# Tuning a minibinder against a Clostridioides peptidoglycan recognition protein

The target is a peptidoglycan recognition protein family protein from Clostridioides.

Target sequence: MVDIIKMLTKKKCYPNKNNAKFIVIHETDNEDKGADAKRHAQALNNGNLEASVHYYVDDKVIYQTLDHKDGAWAVGKSYGTALVAGVTNYNSINIEICVNRDGNYTKARQNAIDLTRKLMKDLNISADKVIRHYDAKKNIVLVRCLIIQNYG

Starting binder: MTEEVVKTYRTLVGAVKNYVDTGADIAATVKRGPSAENLETLRQLVEEYRDTPEMIPKAAAAFKKAVEAAQ

The predicted pose of the binder on its target:
């Protein structure tokens, strides 16, 4: 598994409100060249994003941006998440896969799968608690056991 | 607009989105009925719904201050 680099922030979070029971997988909405995990982590730390997640994942590296004990600003209809029963900002780890056009998306997705498997073990989260986040502009299928296939 | 105006605007927008979404999620959870799982989800959403309004006045104040400093 590629390196996990910590660039933690207290911006755009609910401090100490999280009890992780779900893992939610998102994709960034930025296909621009260079819009990788580092760029997103820096943008969050600089206050340039409306939302937050625990992890940004690209084809080369993983950035952790929130402590697991902190709730993200990641779950909700306004963030493009379809309501999934039981998933909240107070019980989830949120992972964003970078979709920059100069990255290897297949590798970035595999890195997110590897991270998810690590987190499932470390946090005692079963596969049926792994949820694929909806993109409102794409028909993304919810994934209970696998992080797969219908990324837009 | 200045960098600080844009950053504080984005924080305010995010806080408002959280508040609106939490309210919608409460309503959806109530519709699913009172199972043990749904009651625990509802407990968490109600806590978030109570926490979110504290963020909005702070974000709005920061945005107003940034706009005033840019004038």
């Amino acid at each position: 598994m590629v390196d996990i680099i910590k660039m933690l922030t207290k911006k755009k979070c609910y401090p100490n409100k999280n009890n992780a029971k779900f893992i939610v997988i998102h994709e960034t909405d930025n296909e621009d060249k260079g819009a990788d995990a580092k760029r997103h982590a820096q943008a969050l730390n600089n206050g340039n994003l409306e939302a937050s997640v625990h992890y940004y994942v690209d084809d080369k590296v993983i950035y952790q941006t929130l402590d697991h004990k902190d709730g993200a600003w990641a779950v909700g209809k306004s963030y493009g998440t379809a309501l999934v029963a039981g998933v909240t900002n107070y019980n989830s780890i949120n992972i964003e896969i970078c979709v920059n056009r100069d990255g290897n998306y297949t590798k970035a997705r595999q890195n997110a799968i590897d991270l998810t498997r690590k987190l499932m073990k470390d946090l005692n989260i079963s596969a049926d608690k792994v949820i694929r986040h909806y993109d409102a502009k794409k028909n993304i299928v919810l994934v209970r056991c696998l992080i797969i296939q219908n990324y837009g | 607009m200045t960098e600080e105006v844009v950053k504080t605007y984005r924080t305010l927008v995010g806080a408002v989105k959280n508040y609106v979404d939490t309210g919608a999620d409460i309503a959806a959870t109530v519709k699913r009925g009172p199972s043990a799982e749904n009651l625990e989800t509802l407990r968490q959403l109600v806590e978030e719904y109570r926490d979110t309004p504290e963020m909005i006045p702070k974000a709005a104040a920061a945005f107003k201050k940034a706009v005033e400093a840019a004038q």

All structures and outcomes here are computed predictions, untested by experiment.

## 1. E48D

The short version for E48D: much worse predicted binding. On the binder's second helix, E48 hydrogen bonds to target Y14 and N89 and rests against Y90. With aspartate, the binder cannot be placed reliably. The charge is unchanged but the side chain is one carbon shorter, which suggests that reach matters. The starting design remains the reference, the best so far.

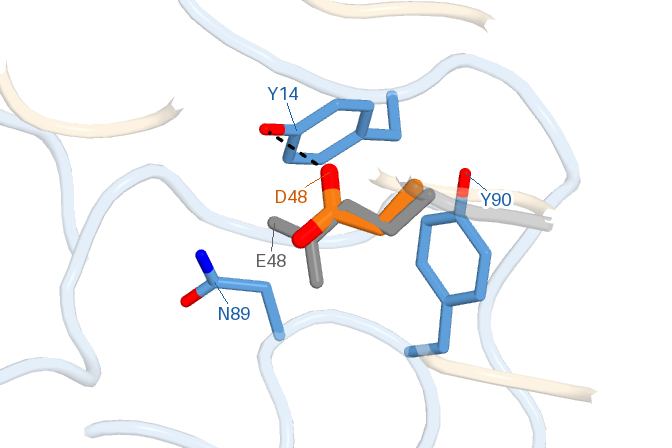
E48D beside target Y14, N89 and Y90, with the old side chain gray, the new one orange and target residues blue. Only one of the repeated predictions is pictured each time, with dashes for its possible hydrogen bonds; a bond that most other predictions lack is treated as absent in the text.

## 2. R10L and E48K

As far as predicted binding goes, R10L with E48K is highly detrimental. In the reference, R10 on the first helix touches target E50 and hydrogen bonds to the backbone of N48. The variant has no dependable bound structure and is dropped. Reversing the charge at binder position 48 could be responsible, but this pair cannot separate the swaps.

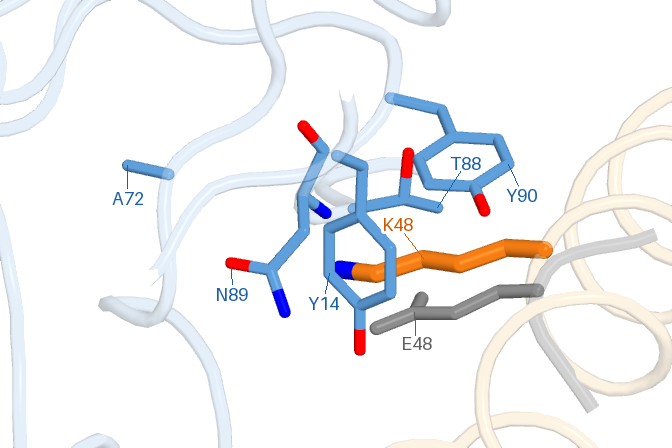
E48K overlaid on the reference pose, near target Y14, N89 and Y90.

## 3. E37Y

According to the structural model, E37Y sharply decreases binding to the target. E37, on the second helix, only grazes target K129, yet tyrosine leaves the binder's placement uncertain. The contacts don't explain so large a loss, and the glutamate stays.

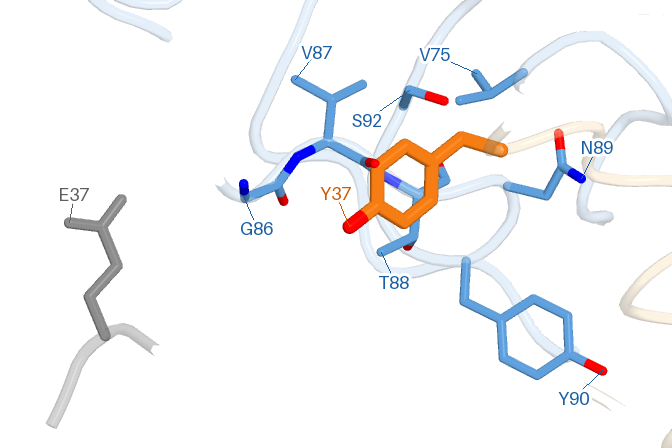
E37Y overlaid on the reference pose, near target G86, V87, T88 and N89.

## 4. D25W

The thing to know about D25W is that it weakens the predicted interaction. On the first helix, D25 lies against target L83, whereas tryptophan meets G76, T81 and A82. The big ring finds different partners, apparently without a better fit, so the reference stands.

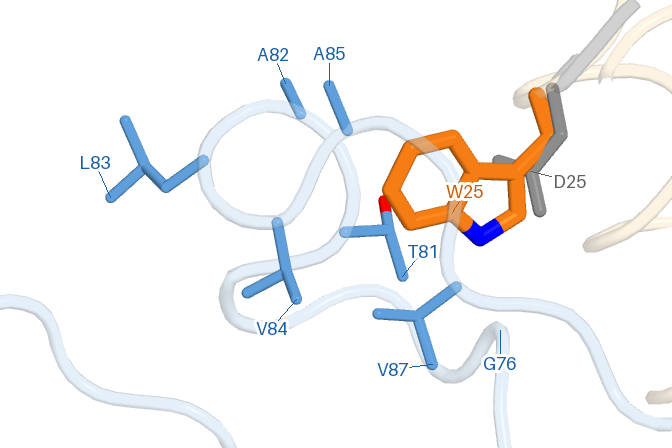
D25W with target G76, T81, A82 and L83.

## 5. V6L and A27E

The V6L and A27E swaps boost predicted affinity for the target. Both sit on the first helix, and neither position holds a lasting target contact before or after. Leucine favors helices more than valine does, so the benefit may be indirect, though neither swap can claim it alone. Both enter the new reference.

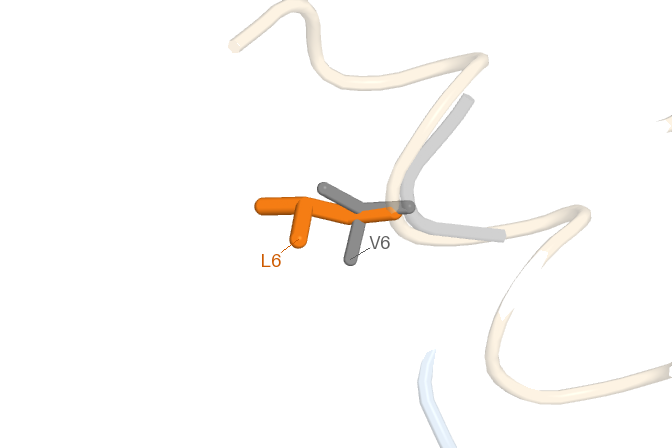
V6L, with no target residue close enough to draw.

## 6. K17E and N18P

The short version for K17E with N18P: binding is predicted to be far weaker. On the first helix, binder K17 forms a salt bridge with target E50, while binder N18 hydrogen bonds to target Y14 and Y79. The variant finds no convincing placement and is discarded. Glutamate would plausibly repel E50, and proline both removes the hydrogen-bonding amide and tends to break helices.

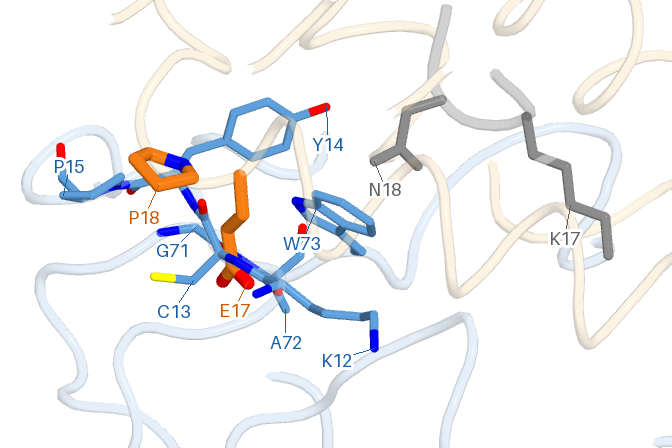
K17E and N18P overlaid on the reference pose, near target K12, Y14 and W73.

## 7. A15L

As far as modelled binding goes, A15L is beneficial. On the first helix, alanine scarcely reaches target W73, while leucine settles against it. Covering that aromatic ring with a larger hydrophobic side chain probably explains the gain, even though binder M55 loses its own W73 contact and binder R50 now sits near the similarly charged target K17. A15L joins the reference.

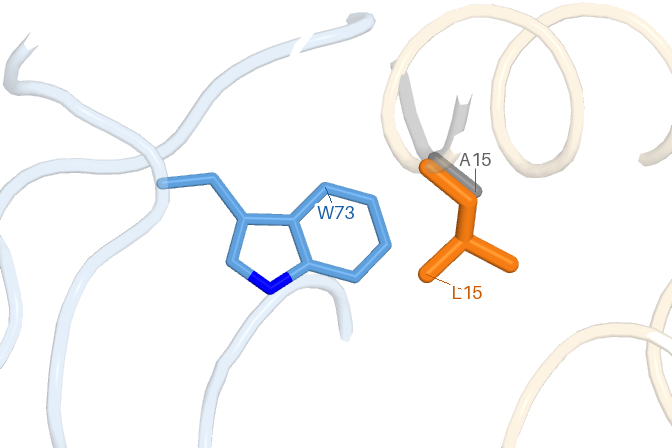
A15L beside target W73.

## 8. K7Y

According to the structural model, K7Y greatly decreases binding. K7, early in the first helix, hydrogen bonds to the backbone of target N46 and lies along N46 and G47. With tyrosine, no trustworthy complex emerges, perhaps because a rigid ring cannot follow lysine's flexible path to that backbone. The lysine stays.

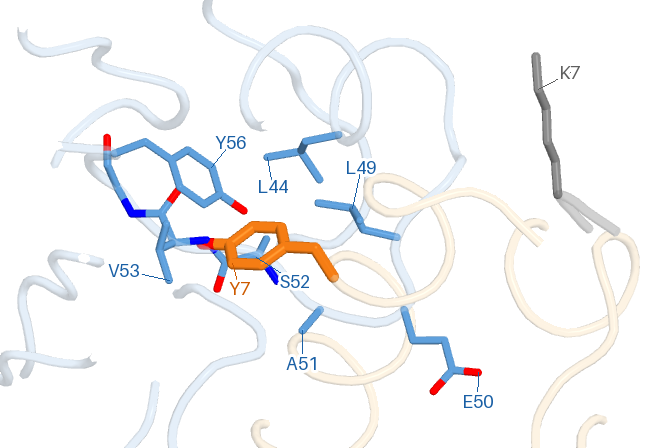
K7Y overlaid on the reference pose, near target L49, E50, H54 and Y56.

## 9. K17T and T52F

The thing to know about K17T with T52F is that it severely weakens the modelled interaction. Threonine cannot replace binder K17's salt bridge to target E50, and phenylalanine lacks the hydroxyl of T52, a second-helix residue that hydrogen bonds to target Y14. Either loss could explain why the binder no longer docks reliably. Neither swap is kept.

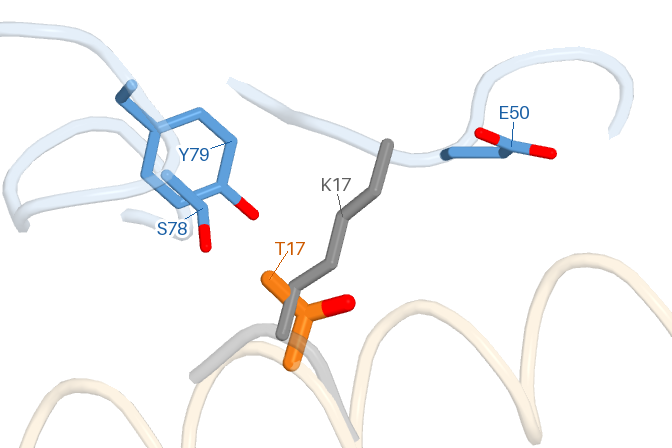
K17T with target E50, S78 and Y79.

## 10. L15W

The L15W swap badly compromises expected affinity. Leucine sits against target W73, but with tryptophan the whole binding arrangement becomes uncertain. Since leucine outperforms both alanine and tryptophan, the space seems to suit a medium-sized side chain. The reference keeps L15.

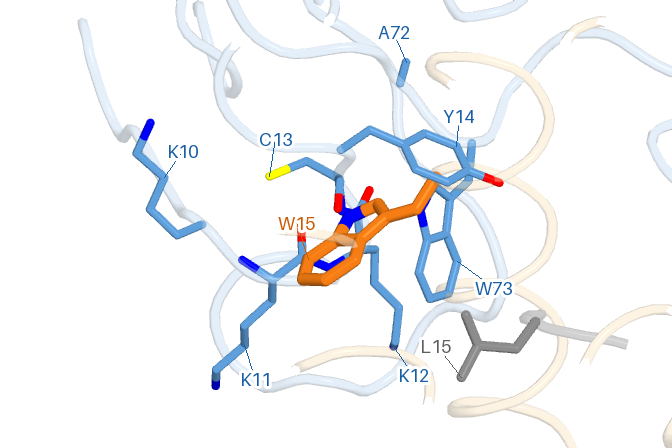
L15W overlaid on the reference pose, near target K12, Y14 and W73.

## 11. E48Q, P53G and K64R

The short version for E48Q, P53G and K64R together: better predicted binding. Q48 still lies against target Y14, N89 and Y90, though without glutamate's hydrogen bonds. Nearby, binder Q44 gains packing against target Y90, and binder D51 against target Y14. Alongside E48D, this suggests that length matters more than negative charge at position 48.

Positions 53 and 64, also on the second helix, make no lasting target contact in either design, although removing a proline could let the helix adjust. The credit cannot be divided, and all three swaps pass into the reference.

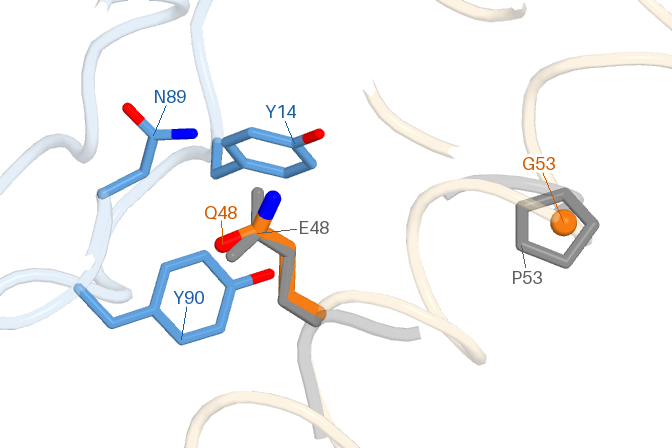
E48Q and P53G, with target Y14, N89 and Y90.

## 12. R10L

As far as predicted binding goes, R10L is roughly neutral. Arginine touches target N48, L49 and E50, and leucine retains N48 and E50. Binder K7 picks up target G47, while the packing just gained by binder Q44 and D51 disappears. This tolerance points to E48K as the likelier problem in variant 2, although the backgrounds differ. The reference keeps R10.

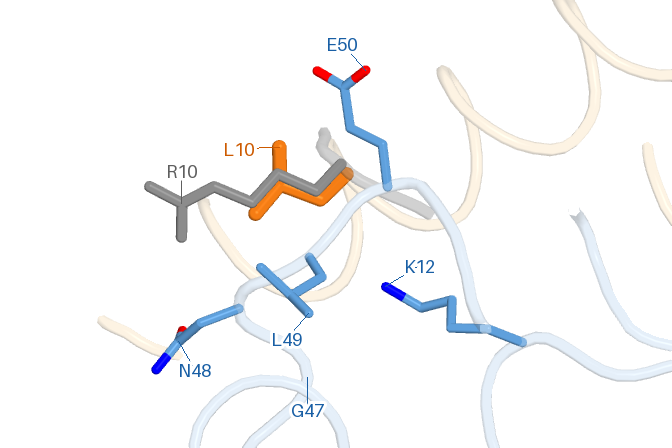
R10L with target N48, L49 and E50.

## 13. V13P and R32F

According to the structural model, V13P with R32F strongly decreases binding. On the first helix, V13 rests against target E50 and R32 against target A85. Afterward, proline only brushes E50, phenylalanine only skims target L83, and binder R10 also loses E50. Proline may distort the helix, but its effect isn't isolated. Both swaps are dropped.

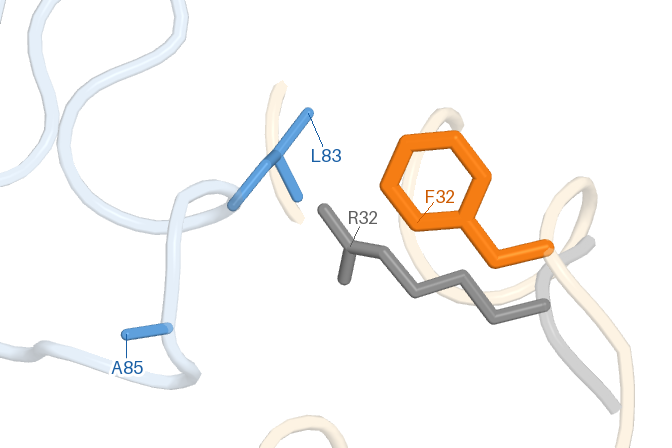
R32F with target L83 and A85.

## 14. L15M, R32Q and R50A

The thing to know about L15M, R32Q and R50A is that together they greatly weaken the predicted interaction. Removing binder R50 should ease repulsion from target K17, but the other swaps alter side chains that touch target W73 and A85. With no reliable bound structure, the cause stays unresolved, and the reference holds.

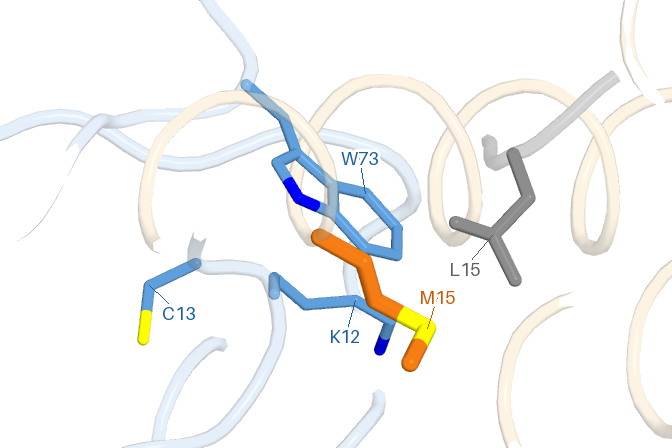
L15M overlaid on the reference pose, near target K12, C13 and W73.

## 15. L15D and R32Q

The L15D and R32Q swaps compromise predicted affinity. Aspartate still touches target W73, but a charged group probably suits that ring less well than leucine does. Meanwhile, binder Q32 lets go of target A85, and binder Q44 loses packing against target Y90 and N91. Either swap could contribute, and neither is kept.

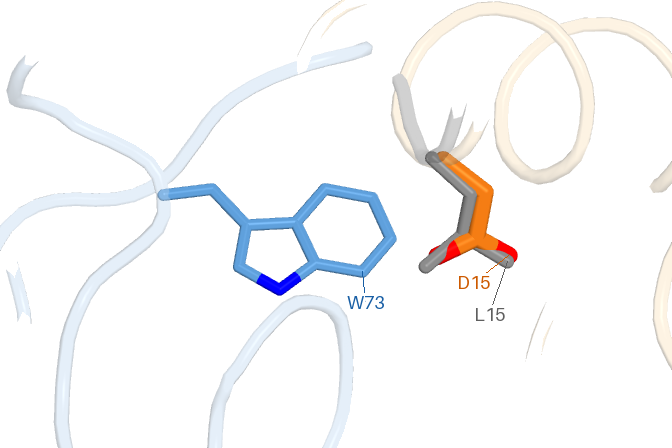
L15D beside target W73.

## 16. T2S, G14A and N18V

The short version for T2S, G14A and N18V: binding is expected to be worse. All lie on the first helix, where position 2 has no lasting target contact either way. Valine loses N18's hydrogen bonds to target Y14 and Y79. Binder A14 now meets target E50 while binder R10 and V13 lose it, perhaps displaced by the added methyl group. New contacts from binder D25 and E37 apparently don't compensate, and the reference is unchanged.

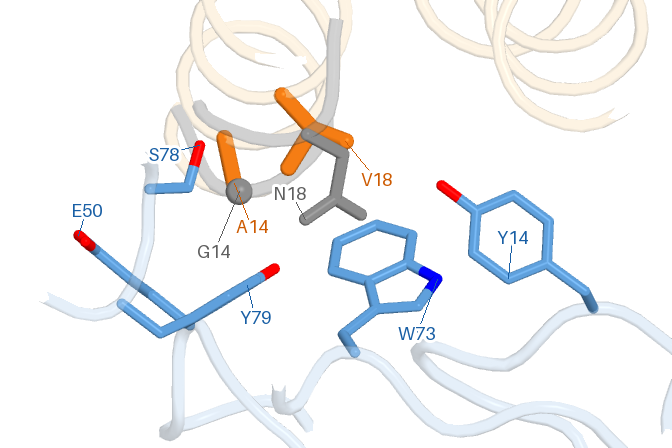
G14A and N18V with target Y14, E50, W73, S78 and Y79.

## What this target wants

The best design is variant 11, which carries V6L, A15L, A27E, E48Q, P53G and K64R. It has a confidently modelled interface and is predicted to bind far better than the start.

Final binder: MTEEVLKTYRTLVGLVKNYVDTGADIEATVKRGPSAENLETLRQLVEQYRDTGEMIPKAAAAFRKAVEAAQ

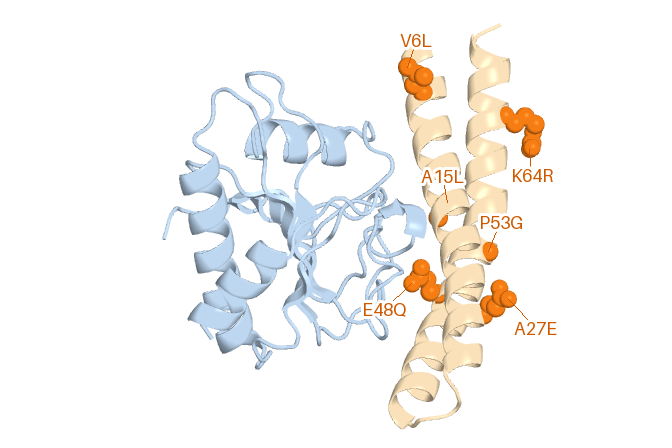
The final complex, with the target pale blue, the binder pale orange and side chains that differ from the start as orange spheres.

On the binder's first helix, the predictions favor a medium-sized hydrophobic residue at 15 against target W73, and lysine at 7 reaching the backbone of target N46. Combined swaps also support a positive charge at 17 for target E50 and a hydrogen-bonding amide at 18 for target Y14 and Y79. Binder T11 hydrogen bonds to target K12, and binder D21 to target K77 and S78, though neither is varied. Position 10 tolerates leucine.

On the second helix, they favor a polar side chain of glutamine's or glutamate's length at 48, against target Y14, N89 and Y90. Around it, binder Q44 hydrogen bonds to target T88 and N91, binder T52 to target Y14, and the binder's acidic E47 and D51 pair with target K17. None of those neighbors is tested alone.

The predictions argue against shortening position 48 and against aromatic bulk at 7, 15, 25 or 37. Less directly, they discourage charge reversals at 17 and 48, prolines in the first helix, and replacing R32. Overall, they favor preserving the polar network and adding modest hydrophobic contact at target W73.